Researcher: The target is LptC, a lipopolysaccharide export protein from the Pseudomonas syringae group: MKATDVSLLTTPNLNMYRGGAFPWHVQSKRGEVSSGGDQVELMDSVRVERTDEKQRTTIITSSRMTVFPQKEYAETDQDVRIDGAGGVTTAKGMKAYLKDSRMDLLSNVRGQYEAR

The starting binder, our first template, has 84 residues: MKPSQSKDGIVIFQIKGKKLTVEITLTKNGLEYEMNLEENASELERKLFSLFARMDMGLVMGNISEEELEELEEEIEEIIEELQ

Predicted starting complex, target first:
């Protein structure tokens, strides 16, 4: 398969959820879709966000991310920043299982949150 | 030259393994986590890192229950004993 067989996107915008009213919203300034549509490469100011039923907002940002829409899964080997209701975390690399609202950080994790 | 990366807080928890480091510091702004894992880390070190990372993410997002925290802490302690 040739890498040049991708479709280019300007300001891609994706909604992913597990049947609830509170989806993960994924966007960037540029993207590329694989010829089969199974994989979307997001580039330039990638933002992944969700506001849950208790009004808690999680925002994940990175320079680049690969999204698998049918699996509601995303990953990056780049630096990520996660801003949440409880605090902020940065890491190098992440695997996001958006259906379960679970994020696996891969290395170099630095987190800060209020002690309660 | 001085690496003034020193935190303005008190380290309350620390693991210094071969390929895994975890440090939790209590500061005036709250808790700070610093964790590193090298790619060639052992299976136990990777599992331990993932448990701490899950705890960190749950706290940041605010979507982790006290029961889940307790379960993670128990798993962490078991793995720490295996690493000794």
């Amino acid at each position: 398969m040739k890498a040049t067989d991708v479709s280019l996107l300007t300001t891609p915008n994706l909604n992913m959820y597990r049947g609830g009213a509170f989806p993960w919203h994924v966007q960037s300034k540029r993207g590329e879709v694989s010829s089969g549509g199974d994989q979307v490469e997001l580039m330039d100011s990638v933002r992944v966000e969700r506001t849950d039923e208790k009004q808690r907002t999680t925002i994940i940002t990175s320079s680049r991310m690969t999204v698998f829409p049918q699996k509601e899964y995303a990953e990056t080997d780049q630096d990520v920043r996660i801003d949440g209701a409880g605090g902020v975390t940065t890491a190098k690399g992440m695997k996001a299982y958006l259906k379960d609202s679970r994020m696996d950080l891969l290395s170099n994790v630095r987190g800060q949150y209020e002690a309660r | 030259m001085k690496p003034s990366q020193s935190k303005d807080g008190i380290v309350i928890f620390q693991i210094k393994g071969k390929k895994l480091t975890v440090e939790i510091t209590l500061t005036k702004n709250g808790l700070e986590y610093e964790m590193n894992l090298e790619e060639n880390a052992s299976e136990l070190e990777r599992k331990l890192f993932s448990l701490f990372a899950r705890m960190d993410m749950g706290l940041v997002m605010g979507n982790i229950s006290e029961e889940e925290l307790e379960e993670l802490e128990e798993e962490i302690e078991e793995i720490i004993e295996e690493l000794q």

What does the site look like?

Modeller: It is mostly strands. The binder's third strand pairs with target V109, G111 and Y113, while its first helix lies against target I82, T89, M103 and L105. Every structure and binding effect here is a computed prediction, not a measurement.

Researcher: Take Y33R, M35Y and V60T. Y33 packs on target G111 and Y113, M35 on V109, and V60 on G87 through T89. Does binding improve or worsen?

Modeller: It is predicted to worsen. Backbone bonds survive and T60 hydrogen-bonds to target T89, but R33 stops packing on G111. Adding charge and polarity to a hydrophobic contact may be the cost.

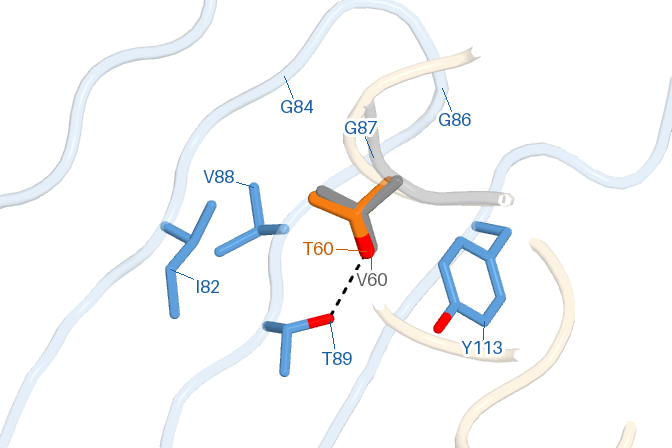
V60T near target I82, V88 and T89, with the old side chain gray, the new orange and target residues blue. Each close-up shows one of several predicted models, with close polar atoms joined by dashes; a bond that most other predictions lack is treated as absent in the text.

Researcher: Are Y33F, E34V and N36L favourable? Y33 covers target G111 and Y113, E34 salt-bridges to R110, and N36 hydrogen-bonds to the N108 backbone.

Modeller: They look neutral in the prediction. F33 still meets target Y113 and L36 rests on N108. The salt bridge and N36's hydrogen bond vanish, so neither seems essential.

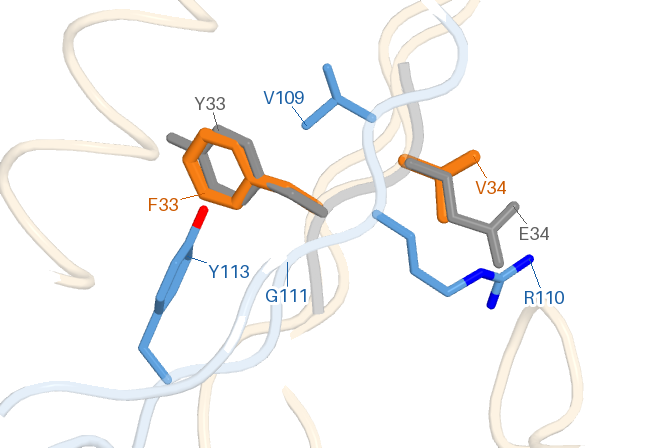
Y33F and E34V beside target R110, G111 and Y113.

Researcher: Where does the Y33M, D56L, M57I mutant land relative to the template? Besides Y33's packing, D56 hydrogen-bonds to target T89, and M57 contacts I82, M103 and L105.

Modeller: Far above it in predicted binding, so it becomes the template. M33 keeps only its backbone bond, L56 packs on target T89 and G111, and I57 on T89 and L105. Leucine probably avoids the cost of burying a carboxylate, though the three substitutions share the credit.

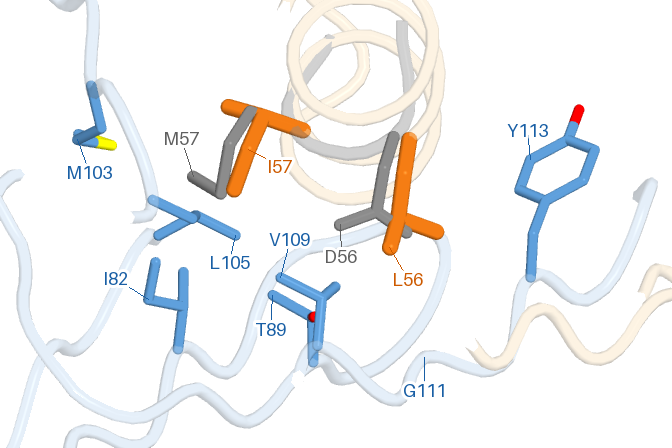
M57I and D56L near target T89, L105 and G111.

Researcher: Do N29K, F49W and V60R weaken or strengthen association? N29 grazes target Y113 and E114, and F49 contacts L106, S107 and V109. V60 packs on target G87 and V88, with backbone bonds to A85 and G86.

Modeller: They greatly weaken it in the model, which finds no reliable bound arrangement. Larger side chains may not fit, but there are no trustworthy contacts to check.

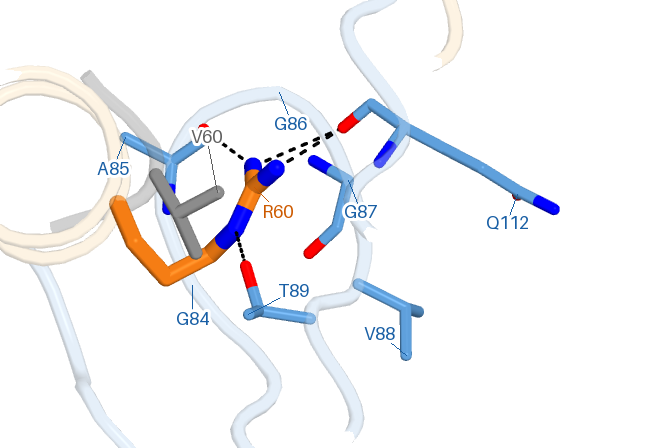
V60R with target G84 through T89.

Researcher: What happens to affinity with L31S, E34Y and N36Q? L31 pairs with target Y113, E34 now only brushes V109 and R110, and N36 bonds to N108.

Modeller: Predicted affinity holds steady. S31 and Q36 keep those bonds, and Y34 lies against target R110. Strand pairing uses the backbone, which may explain the tolerance.

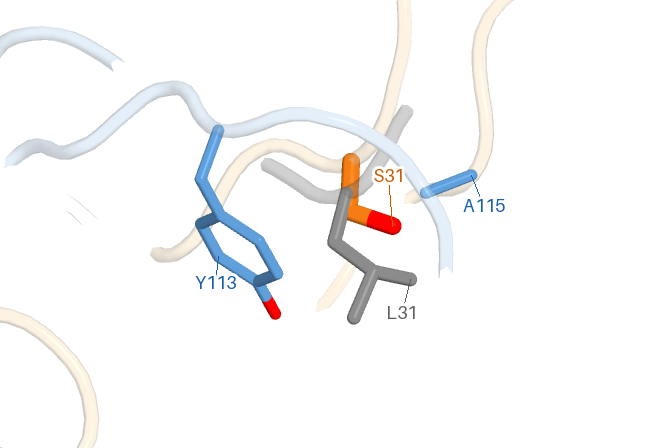
L31S beside target Y113 and A115.

Researcher: Rate L31S, M33Y and M61I. L31 and M33 pair with target Y113 and G111, while M61 contacts T58, S101 and M103.

Modeller: Negative for predicted affinity, most likely. Y33 gains broad contact and a hydrogen bond to target T89, but binder L56 loses T89 and G111, and I61 loses S101. L31S was tolerated before, so the ring may be displacing the leucine, or isoleucine may reach too little.

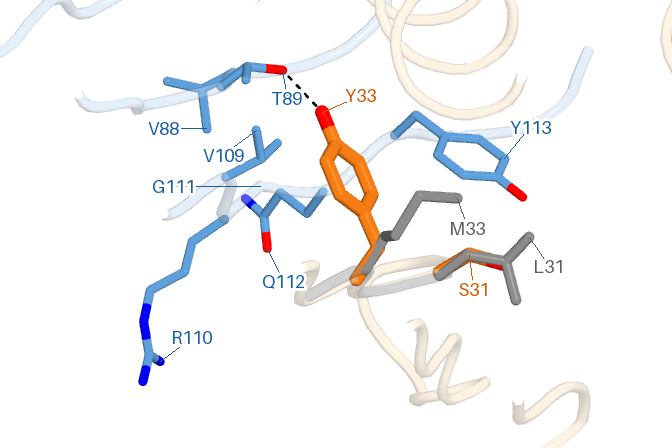
M33Y and L31S near target T89, G111 and Y113.

Researcher: Do L31M, F49L and V60R improve or worsen binding? L31 pairs with target Y113, F49 covers L106, S107 and V109, and V60 grips the A85 to V88 turn.

Modeller: Predicted binding worsens sharply. M31 and L49 keep their contacts, but R60 loses the turn and rests on target Y113. Arginine, present in both mutants that changed F49, seems too long or too charged here.

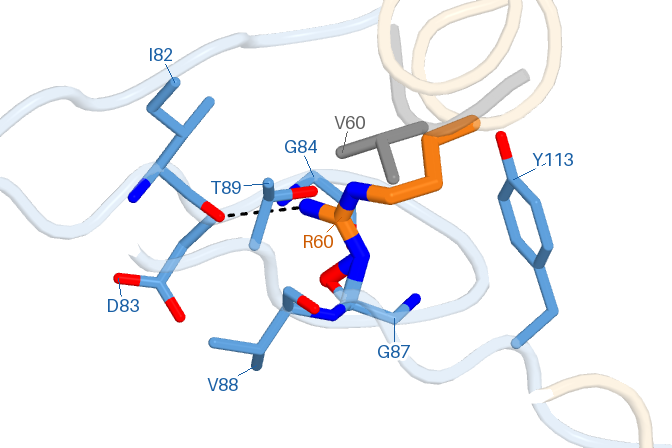
V60R near target G87, V88 and Y113.

Researcher: Are E32V, I57V and V60P favourable? E32 touches target Q112, I57 touches T89 and L105, and V60 bonds to A85 and G86.

Modeller: They are computed to be strongly unfavourable. V32 keeps target Q112, V57 trades T89 for M103, and P60 loses the G86 bond and the G87 and V88 packing. Proline lacks an amide hydrogen and may distort the helix end.

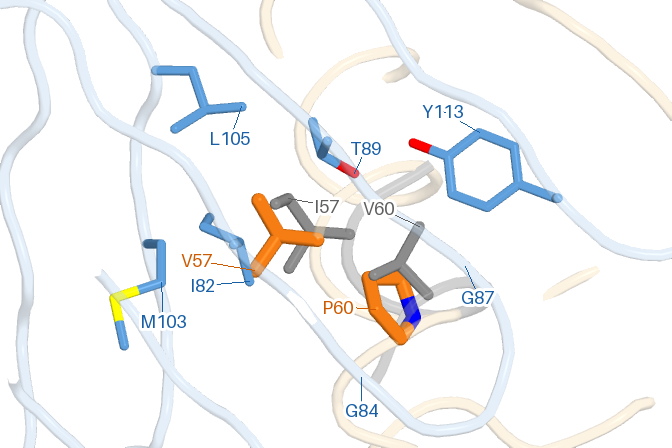
V60P and I57V near target G87, T89 and L105.

Researcher: Where does the N29D, E34S, V60I mutant land? N29 and E34 only skim the target, whereas V60 holds its A85 to V88 turn.

Modeller: On par with the template, by prediction. D29 and S34 stay peripheral. I60 keeps valine's contacts and adds target Y113, plausibly because it is also branched and nonpolar.

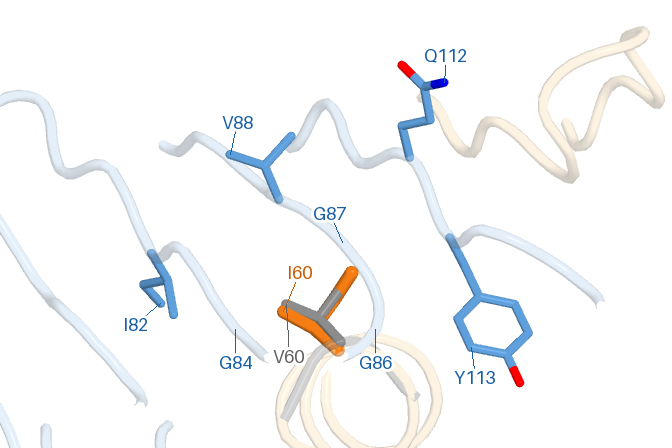
V60I near target G87, V88 and Y113.

Researcher: Do M33Y, L56R and G62A weaken or strengthen association? M33 pairs with target G111, L56 packs on T89 and G111, and G62's backbone bonds to target R56.

Modeller: They weaken it greatly in the model. A62 keeps its bond and Y33 again reaches target T89, but the binder's new arginine makes no lasting contact. Losing leucine's packing is a likely cause.

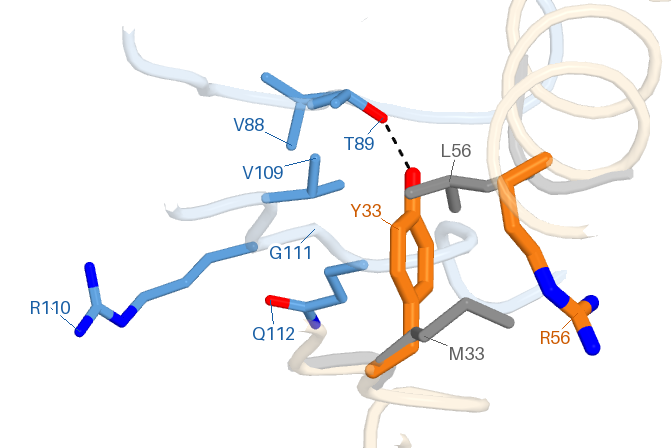
M33Y and L56R near target T89 and G111.

Researcher: What happens to affinity with E32L, E34W and L59I? E32 touches target Q112, E34 brushes V109 and R110, and L59 rests on Y113.

Modeller: Predicted affinity falls steeply. L32 and I59 keep their partners, and W34 packs on target R110 and bonds to N108, although binder V60 loses V88. These contacts hardly explain the drop.

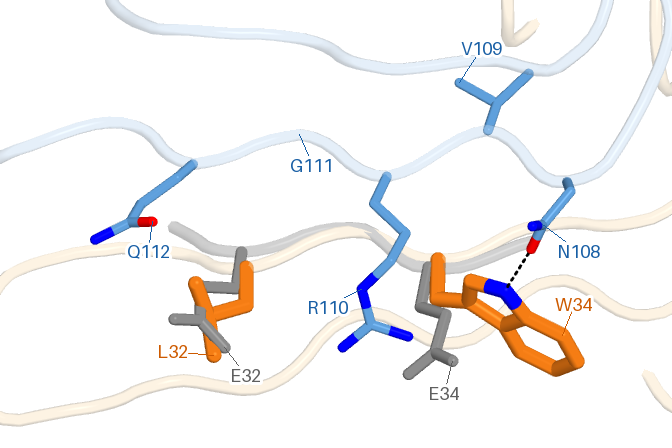
E34W and E32L beside target N108, R110 and Q112.

Researcher: Rate G17T, T27I and A53I. G17 and T27 sit in loops without lasting target contact, and helical A53 just reaches target L105.

Modeller: Positive for predicted affinity, most likely, and this mutant becomes the template. I53 packs on target L105 and V109, probably filling space that alanine left. T17 and I27 stay off the interface but could contribute indirectly.

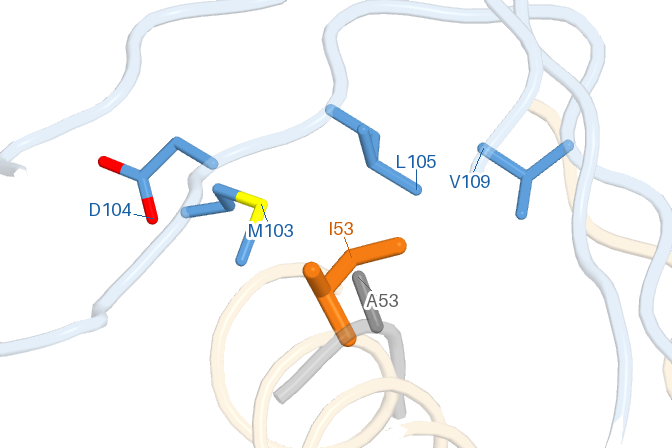
A53I near target L105 and V109.

Researcher: Do K18P, N29G and E34D improve or worsen binding? K18 makes no lasting contact, N29 now has a backbone bond to target A115, and E34 rests on R110.

Modeller: Neither, as predicted. P18 stays off the interface, G29 keeps the bond, and D34 salt-bridges to target R110. That bridge may be too exposed to water to add much.

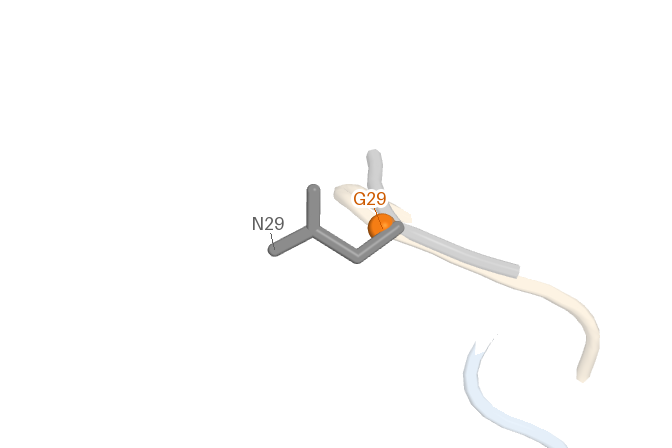
N29G, with no target residue near enough to draw.

Researcher: Are N29M, M33L and M61F favourable? N29 and M33 bond to target A115 and G111, and M61 packs on T58 and M103.

Modeller: The prediction is strongly unfavourable. M29 loses the bond to target A115, L33 adds Y113, and F61 loses M103. Binder M35, L56 and L59 also shed packing, suggesting that the new shapes unsettle the wider fit.

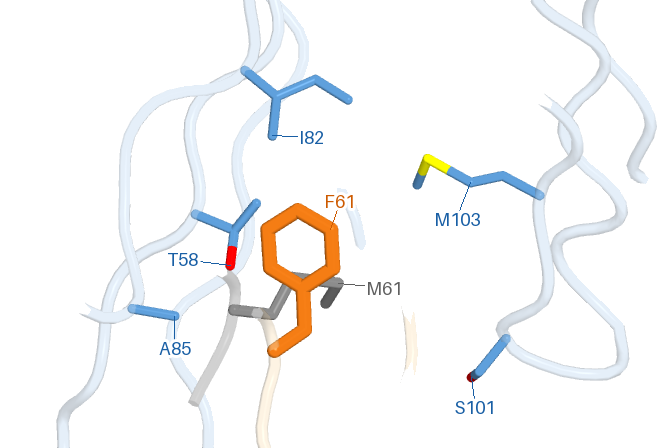
M61F near target T58 and M103.

Researcher: Where does the E32S, I53L, I57L mutant land? E32 touches target Q112, I53 touches L105 and V109, and I57 touches L105.

Modeller: Level with the template in predicted binding. S32 barely reaches the target, while both leucines keep L105 covered. Either aliphatic shape appears to serve.

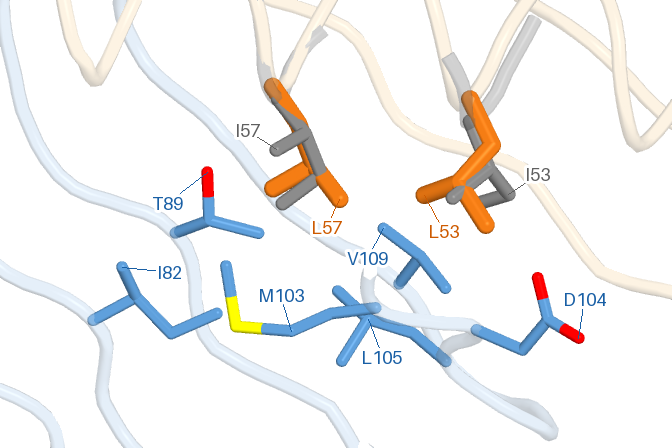
I53L and I57L around target M103 and L105.

Researcher: Do E34I, L37F and V60I weaken or strengthen association? E34 rests on target R110, L37 grazes L106 and S107, and V60 holds the A85 to V88 turn.

Modeller: The model says they do neither. Each keeps its predecessor's contacts, which probably explains it, although binder N36 loses its bond to target N108.

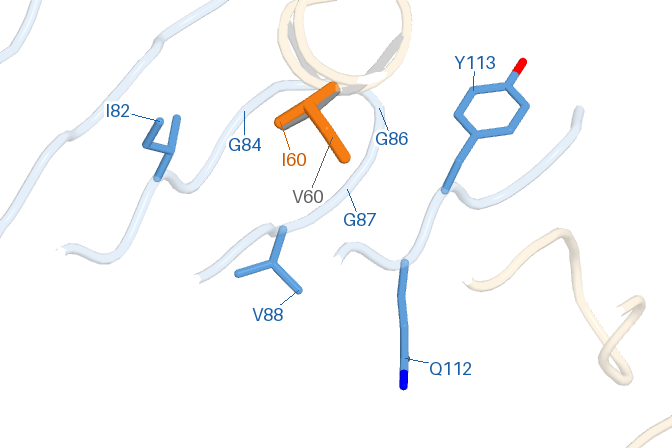
V60I beside target G86, G87 and V88.

Researcher: Which design is best overall?

Modeller: The template carrying G17T, T27I, Y33M, A53I, D56L and M57I. It is predicted to bind far better than the start, with a confidently modelled interface: MKPSQSKDGIVIFQIKTKKLTVEITLIKNGLEMEMNLEENASELERKLFSLFIRMLIGLVMGNISEEELEELEEEIEEIIEELQ

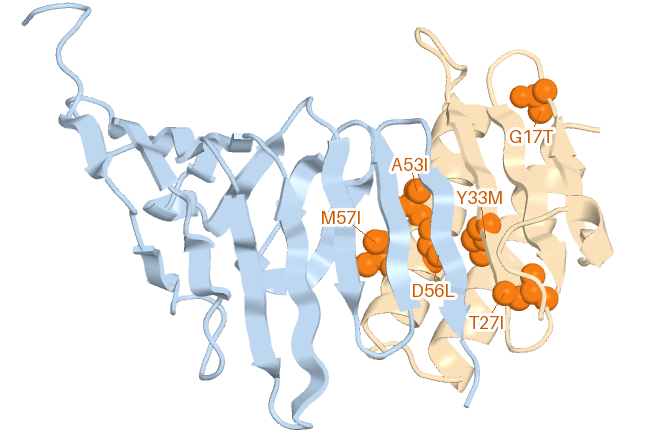
The final complex, target pale blue and binder pale orange, with changed side chains as orange spheres.

Researcher: What does this target want from a binder?

Modeller: The predictions favour backbone pairing from binder positions 31, 33 and 35 to target Y113, G111 and V109, backed by a hydrophobic helix face. That means leucine at 56 against target T89 and G111, isoleucine or leucine at 53 and 57 against L105, and valine or isoleucine at 60 against the turn. They also favour keeping binder M33, F49, L59 and M61, while 32, 34 and 36 accept several side chains.

They disfavour mutants with arginine at 33, 56 or 60, threonine or proline at 60, phenylalanine or isoleucine at 61, or tyrosine at 33 once 56 is leucine. Because substitutions came in groups, each single-position preference remains an inference.